# Designing a minibinder against an acyl-CoA thioesterase

One arginine near the C-terminus of the target, an acyl-CoA thioesterase from Actinomycetota, shows how much a single side chain can do. In the starting complex it forms a salt bridge, makes a hydrogen bond and supports hydrophobic side chains of an 82-residue helical minibinder.

Target sequence: MSELTPREWLGLEATHNPHRWYLPVIPRLSVREVFLFGGAGLAAATTALEETTGRPVVWATAQYLDFAKVGETMDLDVHVSVSGRYTTQARVIGRVGDREIITVNAALGTRELDLTETWPTPPDVRAPDACRPREYDYDQDSLGKHLDQRFAPTTVEKLGGPTGHGPGRLCVWTKPPDGVGNSAATLAVLGDFVPMGISNVASQPVGSNSLDNTLRIIDVRPSEWYLLDIEAGGIANGFGHGQLRIWDDQGNLQAIASQSVVVRDRPKR

Starting binder: FFFFFFFLFDVNMKGLSREEKSQLADIAAKIMRSPDSDELFRAMNRYVDSGNSEESRRDLVRALRRAGFTEDEIRFIIRLLS

The predicted pose of the binder on its target:
Amino acid sequence: MSELTPREWLGLEATHNPHRWYLPVIPRLSVREVFLFGGAGLAAATTALEETTGRPVVWATAQYLDFAKVGETMDLDVHVSVSGRYTTQARVIGRVGDREIITVNAALGTRELDLTETWPTPPDVRAPDACRPREYDYDQDSLGKHLDQRFAPTTVEKLGGPTGHGPGRLCVWTKPPDGVGNSAATLAVLGDFVPMGISNVASQPVGSNSLDNTLRIIDVRPSEWYLLDIEAGGIANGFGHGQLRIWDDQGNLQAIASQSVVVRDRPKR
Amino acid sequence: FFFFFFFLFDVNMKGLSREEKSQLADIAAKIMRSPDSDELFRAMNRYVDSGNSEESRRDLVRALRRAGFTEDEIRFIIRLLS
Repeated sequence: MSELTPREWLGLEATHNPHRWYLPVIPRLSVREVFLFGGAGLAAATTALEETTGRPVVWATAQYLDFAKVGETMDLDVHVSVSGRYTTQARVIGRVGDREIITVNAALGTRELDLTETWPTPPDVRAPDACRPREYDYDQDSLGKHLDQRFAPTTVEKLGGPTGHGPGRLCVWTKPPDGVGNSAATLAVLGDFVPMGISNVASQPVGSNSLDNTLRIIDVRPSEWYLLDIEAGGIANGFGHGQLRIWDDQGNLQAIASQSVVVRDRPKR
Repeated sequence: FFFFFFFLFDVNMKGLSREEKSQLADIAAKIMRSPDSDELFRAMNRYVDSGNSEESRRDLVRALRRAGFTEDEIRFIIRLLS
């Protein structure tokens, strides 16, 4: 019945210093119980930013620099660079000891303008109840296993492409864990699925590691399901690029995210 | 920069102790941060794709030695990819 706050969901810990936070890297925030999931790192940074400044995130962008192992604790230091009447410009440095893990730049704030408009419309896809849950071929815990993710087939015939959504496109319904509401943290986790899109639309098996991830928040509304509407842009020079839109289950645009990755071939066997 | 070692290779982590999972994490990070990371990933791919052939094993071991891995680390990597 009670919803988890982003702090409770992530296990983010306050300190005596309101600009300093700790993130214990636990298995449910990880990739296969080894490393912190990038979107969990950005989620923790946006939570720290909102808690420290008292303002909602407008956009945040992560640069991924190194790895935080399960069992380590990542320090998050919030630096407020500009504190304006309506907006704050700030950054977060995430470290494990002397290792810099993540750097986040962000703008936060609220302005008074009685105008809300969004122009794109959501893709036509099968409802989540009619879609199969994603399966995992490994036993280890991962953040993704705590999400209910379902590849969402298009209802528009003959769009083409390897997923049927047209070239470079993939749609995935995602439901956060029970008790986890919408927030900048939720959207940060959901915004880290461009690599899934790239691997699903590439003409051969590939894996990837993220270099960055930018989240731009349009609105934060409650929803049971979110549609990850992924648009892979391309692979060239060993790098991949793409973006995604996050729709709620009423068809309202919540966020836009973008990401670049290092791409590598996977073994075929 | 971040590489998902585990998404590139289907390693069997069943039966690994907590200490062995930590060793795996350290080795994965070392591979991904190596100046020779591209060569190492190519050698690992060839080892897996060849069905663990002796020729590809020797090539992988040689590449890992050149990249500064210890014999214990090399044995661990070979075990994981076999």

That arginine is target R264. All structures here are computed rather than measured, as is every verdict on whether a substitution strengthens, weakens or maintains binding. Each trial is compared with the working design, the best binder so far, and substitutions always refer to the binder.

## The N-terminal loop and helices 2 and 3

Q: What does F4N do in the binder's N-terminal loop?

A: It is predicted to be tolerated, and the working design stays as it is. The phenylalanine rests against target N209, whereas the smaller, polar asparagine meets target G207. In this pose, the ring apparently offers little that cannot be replaced.

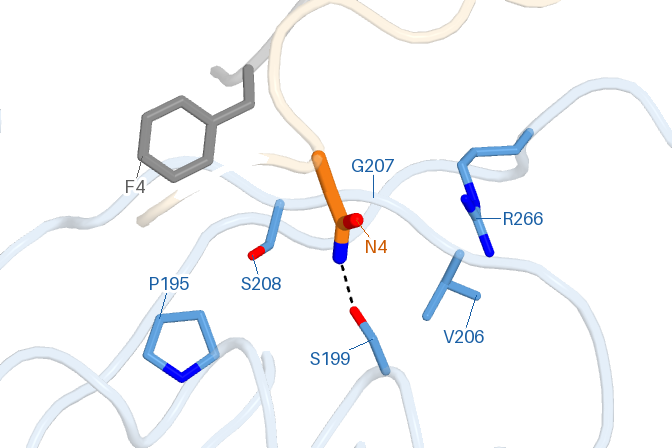
F4N near target G207, S208 and R266, with the old binder laid onto the new pose, the old side chain gray, the new one orange and target residues blue. The close-ups each come from a single predicted structure, whose polar contacts are dashed; only those that persist from model to model count as bonds in the text.

Q: How does F3L/A28S, spanning the loop and helix 2, fare?

A: Predicted affinity is about the same, so neither substitution is kept. Binder F3 only grazes target N209, while leucine contacts target G207 and forms a backbone-to-backbone hydrogen bond with target S208. Serine, scarcely larger than alanine, preserves the contact with target F35. Binder D49 loses its hydrogen bond to the backbone of target R269, so gains and losses may cancel.

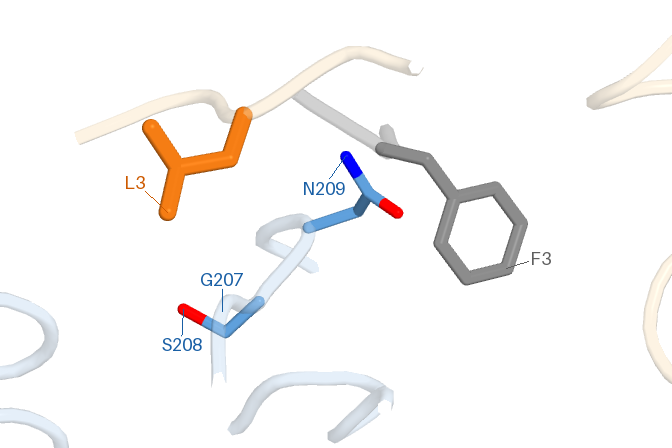
F3L beside target G207, S208 and N209, with the old binder laid onto the new pose.

Q: What follows from A25L/D38E, which lengthens side chains in helices 2 and 3?

A: The pair is predicted to diminish binding greatly and is discarded. Binder A25 sits against target F35 and K69. Leucine also reaches target V34 and F67, but binder A28 loses touch with target F35. Glutamate retains the aspartate's salt bridge to target R264. The bulky leucine may keep helix 2 from seating closely, although the two substitutions cannot be judged separately.

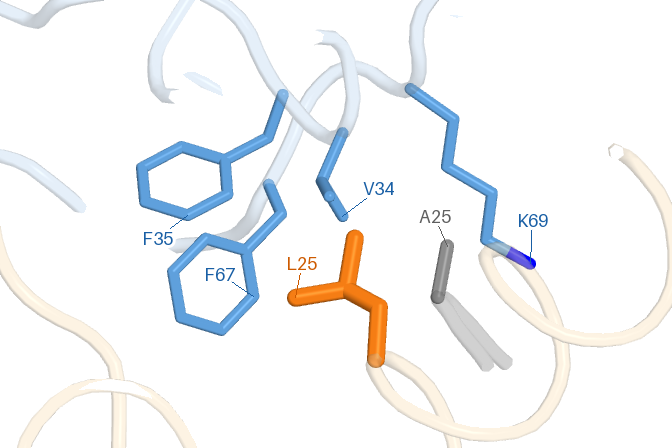
A25L among target V34, F35, F67 and K69.

Q: Back in the loop, what is the effect of F2V?

A: Predicted affinity is essentially unchanged, and valine is not adopted. Binder F2 lies against target F67 and N209; the shorter valine keeps only the F67 contact. The ring's extra reach seems dispensable.

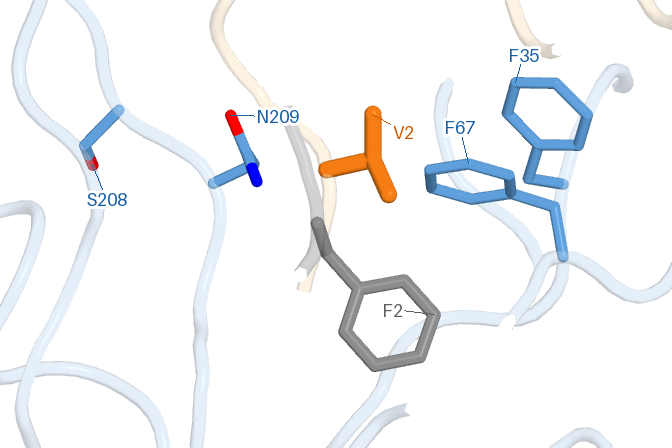
F2V near target F35, F67 and N209, with the old binder superimposed on the new pose.

Q: What if F2K puts a charge at that position?

A: This is also predicted to be tolerated, and the working design keeps F2. Lysine gives up the contacts with target F67 and N209 and finds no stable partner, suggesting that this position contributes little.

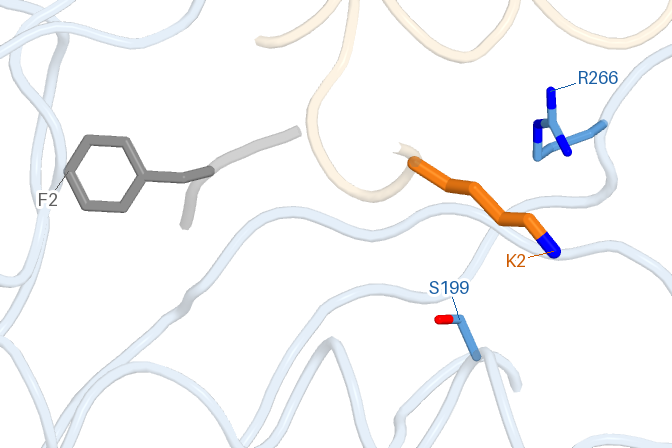
F2K with target S199 and R266, the old binder overlaid on the new pose.

Q: How does the design respond to F5N, further along the loop?

A: Predicted affinity is higher, and F5N enters the working design. The phenylalanine has no consistent target contact, and asparagine only brushes target S208 and N209. The pose shifts, however: binder D10 gains contact with target P267, binder F6 leaves target V34, and binder D49 loses its hydrogen bond to the target R269 backbone. Removing an unpartnered hydrophobic ring may allow a better overall fit, but the local contacts do not explain the gain.

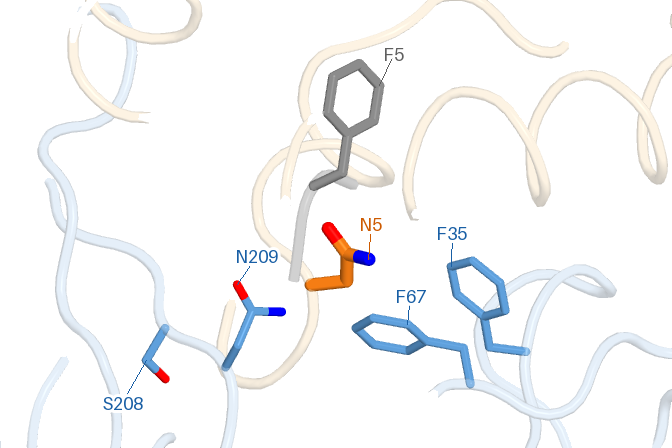
F5N near target F35, F67, S208 and N209, with the old binder laid onto the new pose.

## The charged face of helix 2 and the surrounding helices

Q: What does S22D/R33K do within helix 2?

A: It is predicted to boost binding, and both substitutions join F5N in the working design. The hydrogen bond from binder S22 to target K69 becomes a salt bridge with aspartate. Lysine maintains the arginine's salt bridge to target D66 and also leans against target F67. Better charge pairing and added nonpolar contact are both plausible causes, and neither is tested alone.

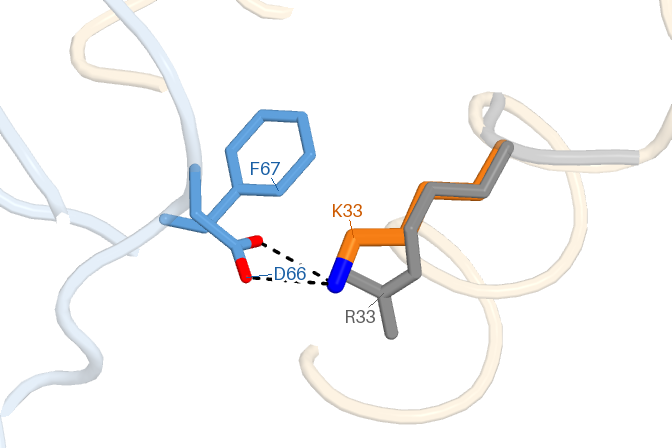
R33K beside target D66 and F67.

Q: What comes of I77T in helix 5?

A: Predicted affinity holds steady, and the substitution is left out. Neither isoleucine nor the smaller, more polar threonine has a lasting target contact. Elsewhere, binder F2 gains target F37 and binder F9 loses target V31 and R32, with no evident net effect.

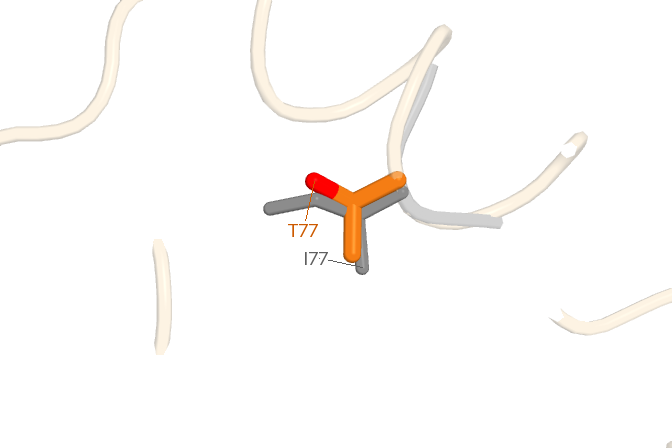
I77T, with no target residue close enough to be drawn.

Q: How does F9E/K14D, adding acids to helix 1 and the following loop, turn out?

A: The pair is predicted to be tolerated but is not carried forward. In the working design, F9 nestles against target V31, R32 and Y138; glutamate trades these for a salt bridge with target R266. Binder K14 skims target Q140, whereas aspartate lies near the like-charged target D139. The new bridge may offset lost packing and some repulsion.

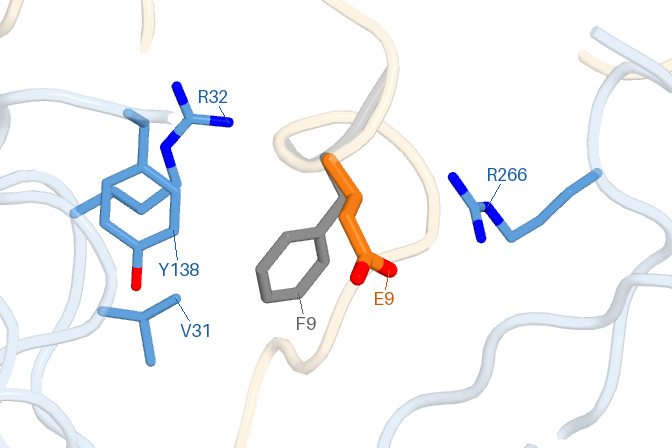
F9E with target V31, R32, Y138 and R266.

## The binder's tip and the polar contacts of its helices

Q: What happens when F2A trims a loop residue to a methyl group?

A: Predicted affinity stays level, so the working design is unchanged. Binder F2 now makes only glancing contact with target F37 and S210, and alanine does likewise with target N209. As with valine and lysine, the ring appears unnecessary.

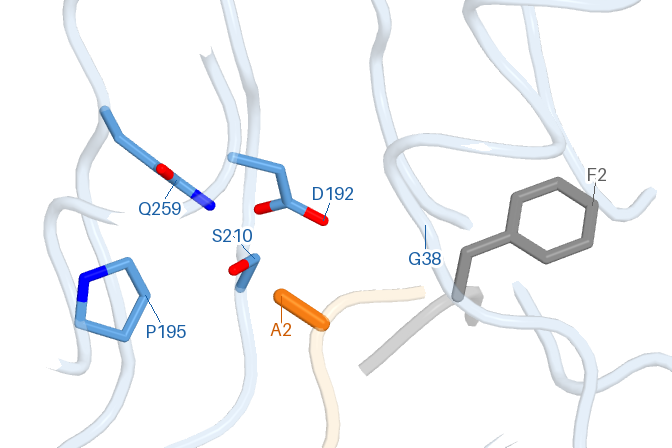
F2A near target D192, P195 and S210, with the old binder superimposed on the new pose.

Q: What is the result of combining the loop substitutions F1M/K14D?

A: They are predicted to be tolerated, and neither is retained. Binder F1 has no settled partner, while methionine forms a main-chain hydrogen bond with target S210, an interaction that needs no particular side chain. Binder D14 again approaches target D139. The effects could be small or could offset each other.

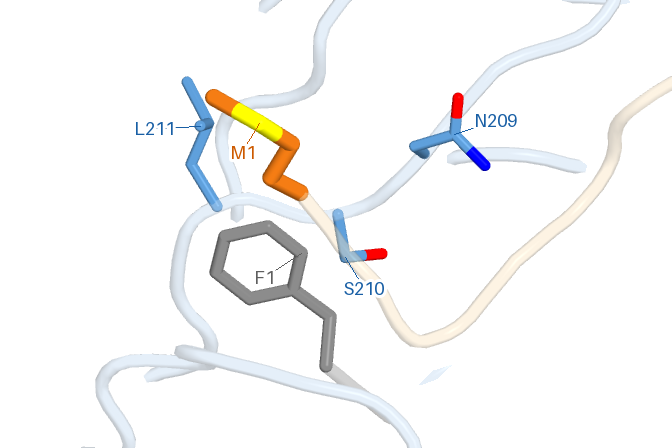
F1M beside target N209, S210 and L211, with the old binder overlaid on the new pose.

Q: How does D26Y/N45I, in helices 2 and 3, compare?

A: It is predicted to be severely damaging and is rejected. Binder D26 forms a salt bridge with target K69, which tyrosine hardly reaches. Binder N45 hydrogen-bonds to the backbone of target D265 and contacts target P267. Isoleucine lies against target R266 and P267, but its side chain cannot make that bond. Binder F6 also loses contact with target S208 and R264. Added hydrophobic contact probably fails to replace the polar interactions, though either substitution could dominate.

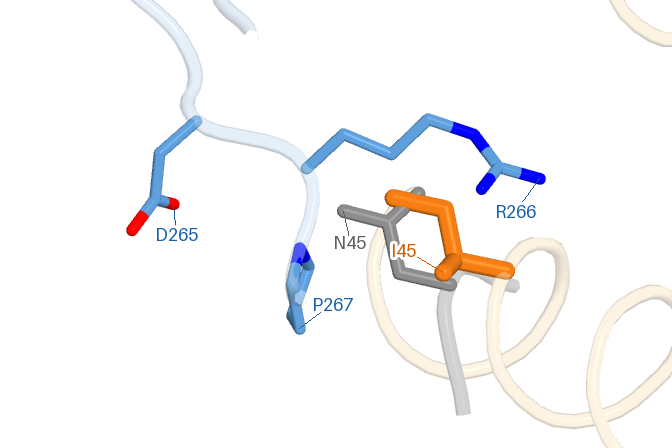
N45I against target D265, R266 and P267.

Q: What does F1M do by itself?

A: Predicted affinity is about the same, and F1 remains. Where phenylalanine has no regular contact, methionine lightly touches target Y64, D66, F67 and S210. The similar outcomes with and without K14D suggest that neither substitution matters much.

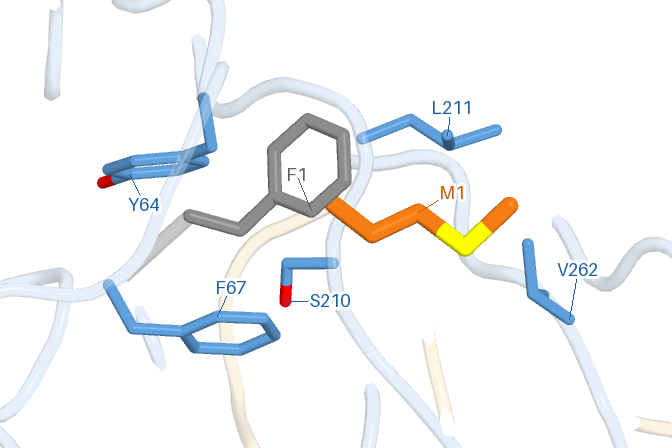
F1M near target Y64, F67 and S210, with the old binder laid onto the new pose.

Q: What about F4Y, which adds a hydroxyl to a ring in the loop?

A: It is predicted to be tolerated and is not adopted. Binder F4 now rests on target F37, D192 and P195, whereas tyrosine merely skirts target G207, S208 and N209. The contacts do not explain why losing that packing costs so little, but the outcome agrees with F4N in the earlier pose.

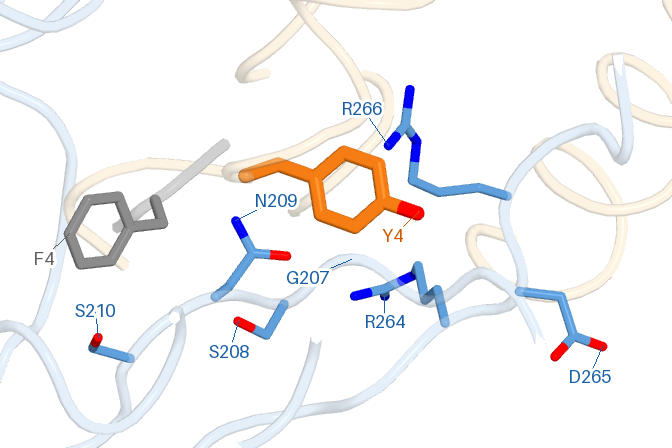
F4Y with target G207, S208, N209 and R264.

Q: How does A25L/S37Q, in helices 2 and 3, perform?

A: Predicted affinity is far lower, and the working design stands. Leucine contacts target V34 in place of alanine's partners, target F35 and K69. The pose shifts, and binder D22 loses its salt bridge to target K69. Glutamine keeps serine's hydrogen bond to target R264 and adds packing there. Both trials containing A25L fare much worse while the accompanying substitution holds on to target R264. This points to crowding by leucine, although A25L is never tested alone.

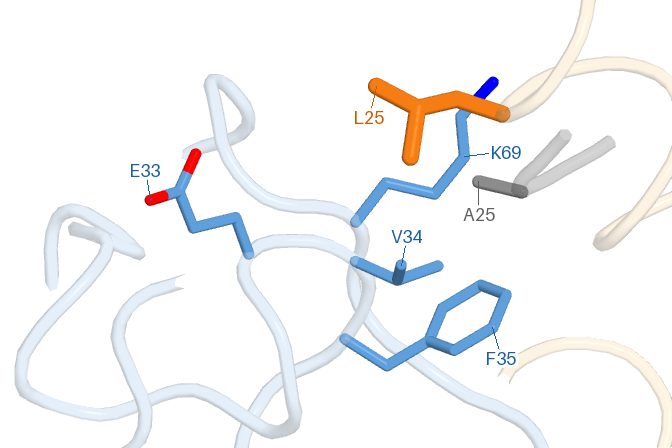
A25L near target E33, V34, F35 and K69.

## What this target wants from a binder

The best design overall carries F5N/S22D/R33K. Its predicted affinity is higher than the starting binder's, and its interface is modelled with confidence.

Final binder: FFFFNFFLFDVNMKGLSREEKDQLADIAAKIMKSPDSDELFRAMNRYVDSGNSEESRRDLVRALRRAGFTEDEIRFIIRLLS

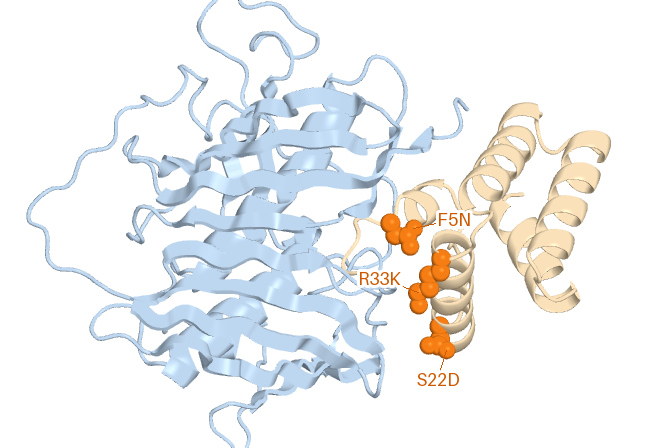
The whole final complex, with the target pale blue, the binder pale orange and the side chains of F5N/S22D/R33K as orange spheres.

The predictions favor a helix 2 with complementary charges around a compact hydrophobic face. Binder D22 and D26 pair with target K69, binder K21 with target E33, and binder K33 with target D66. Small binder residues A25 and A28 fit against target F35, while binder A29 and M32 cover target F67.

In helix 3, the favored design surrounds target R264 with a hydroxyl, an acid and a ring from binder S37, D38 and F41. Polar binder residues N45 and D49 hydrogen-bond to the target backbone at D265 and K268. Helix 1 adds hydrophobic contacts through binder F6, L8 and F9, plus a salt bridge from binder D10 to target R266. Many of these positions are never varied, so their roles rest on the modelled structure alone.

The predictions prefer asparagine to phenylalanine at binder position 5 and accept every substitution tried at positions 1 to 4. They disfavor the combinations that put leucine at position 25 or replace D26 and N45 with more hydrophobic residues, even where these create new contacts.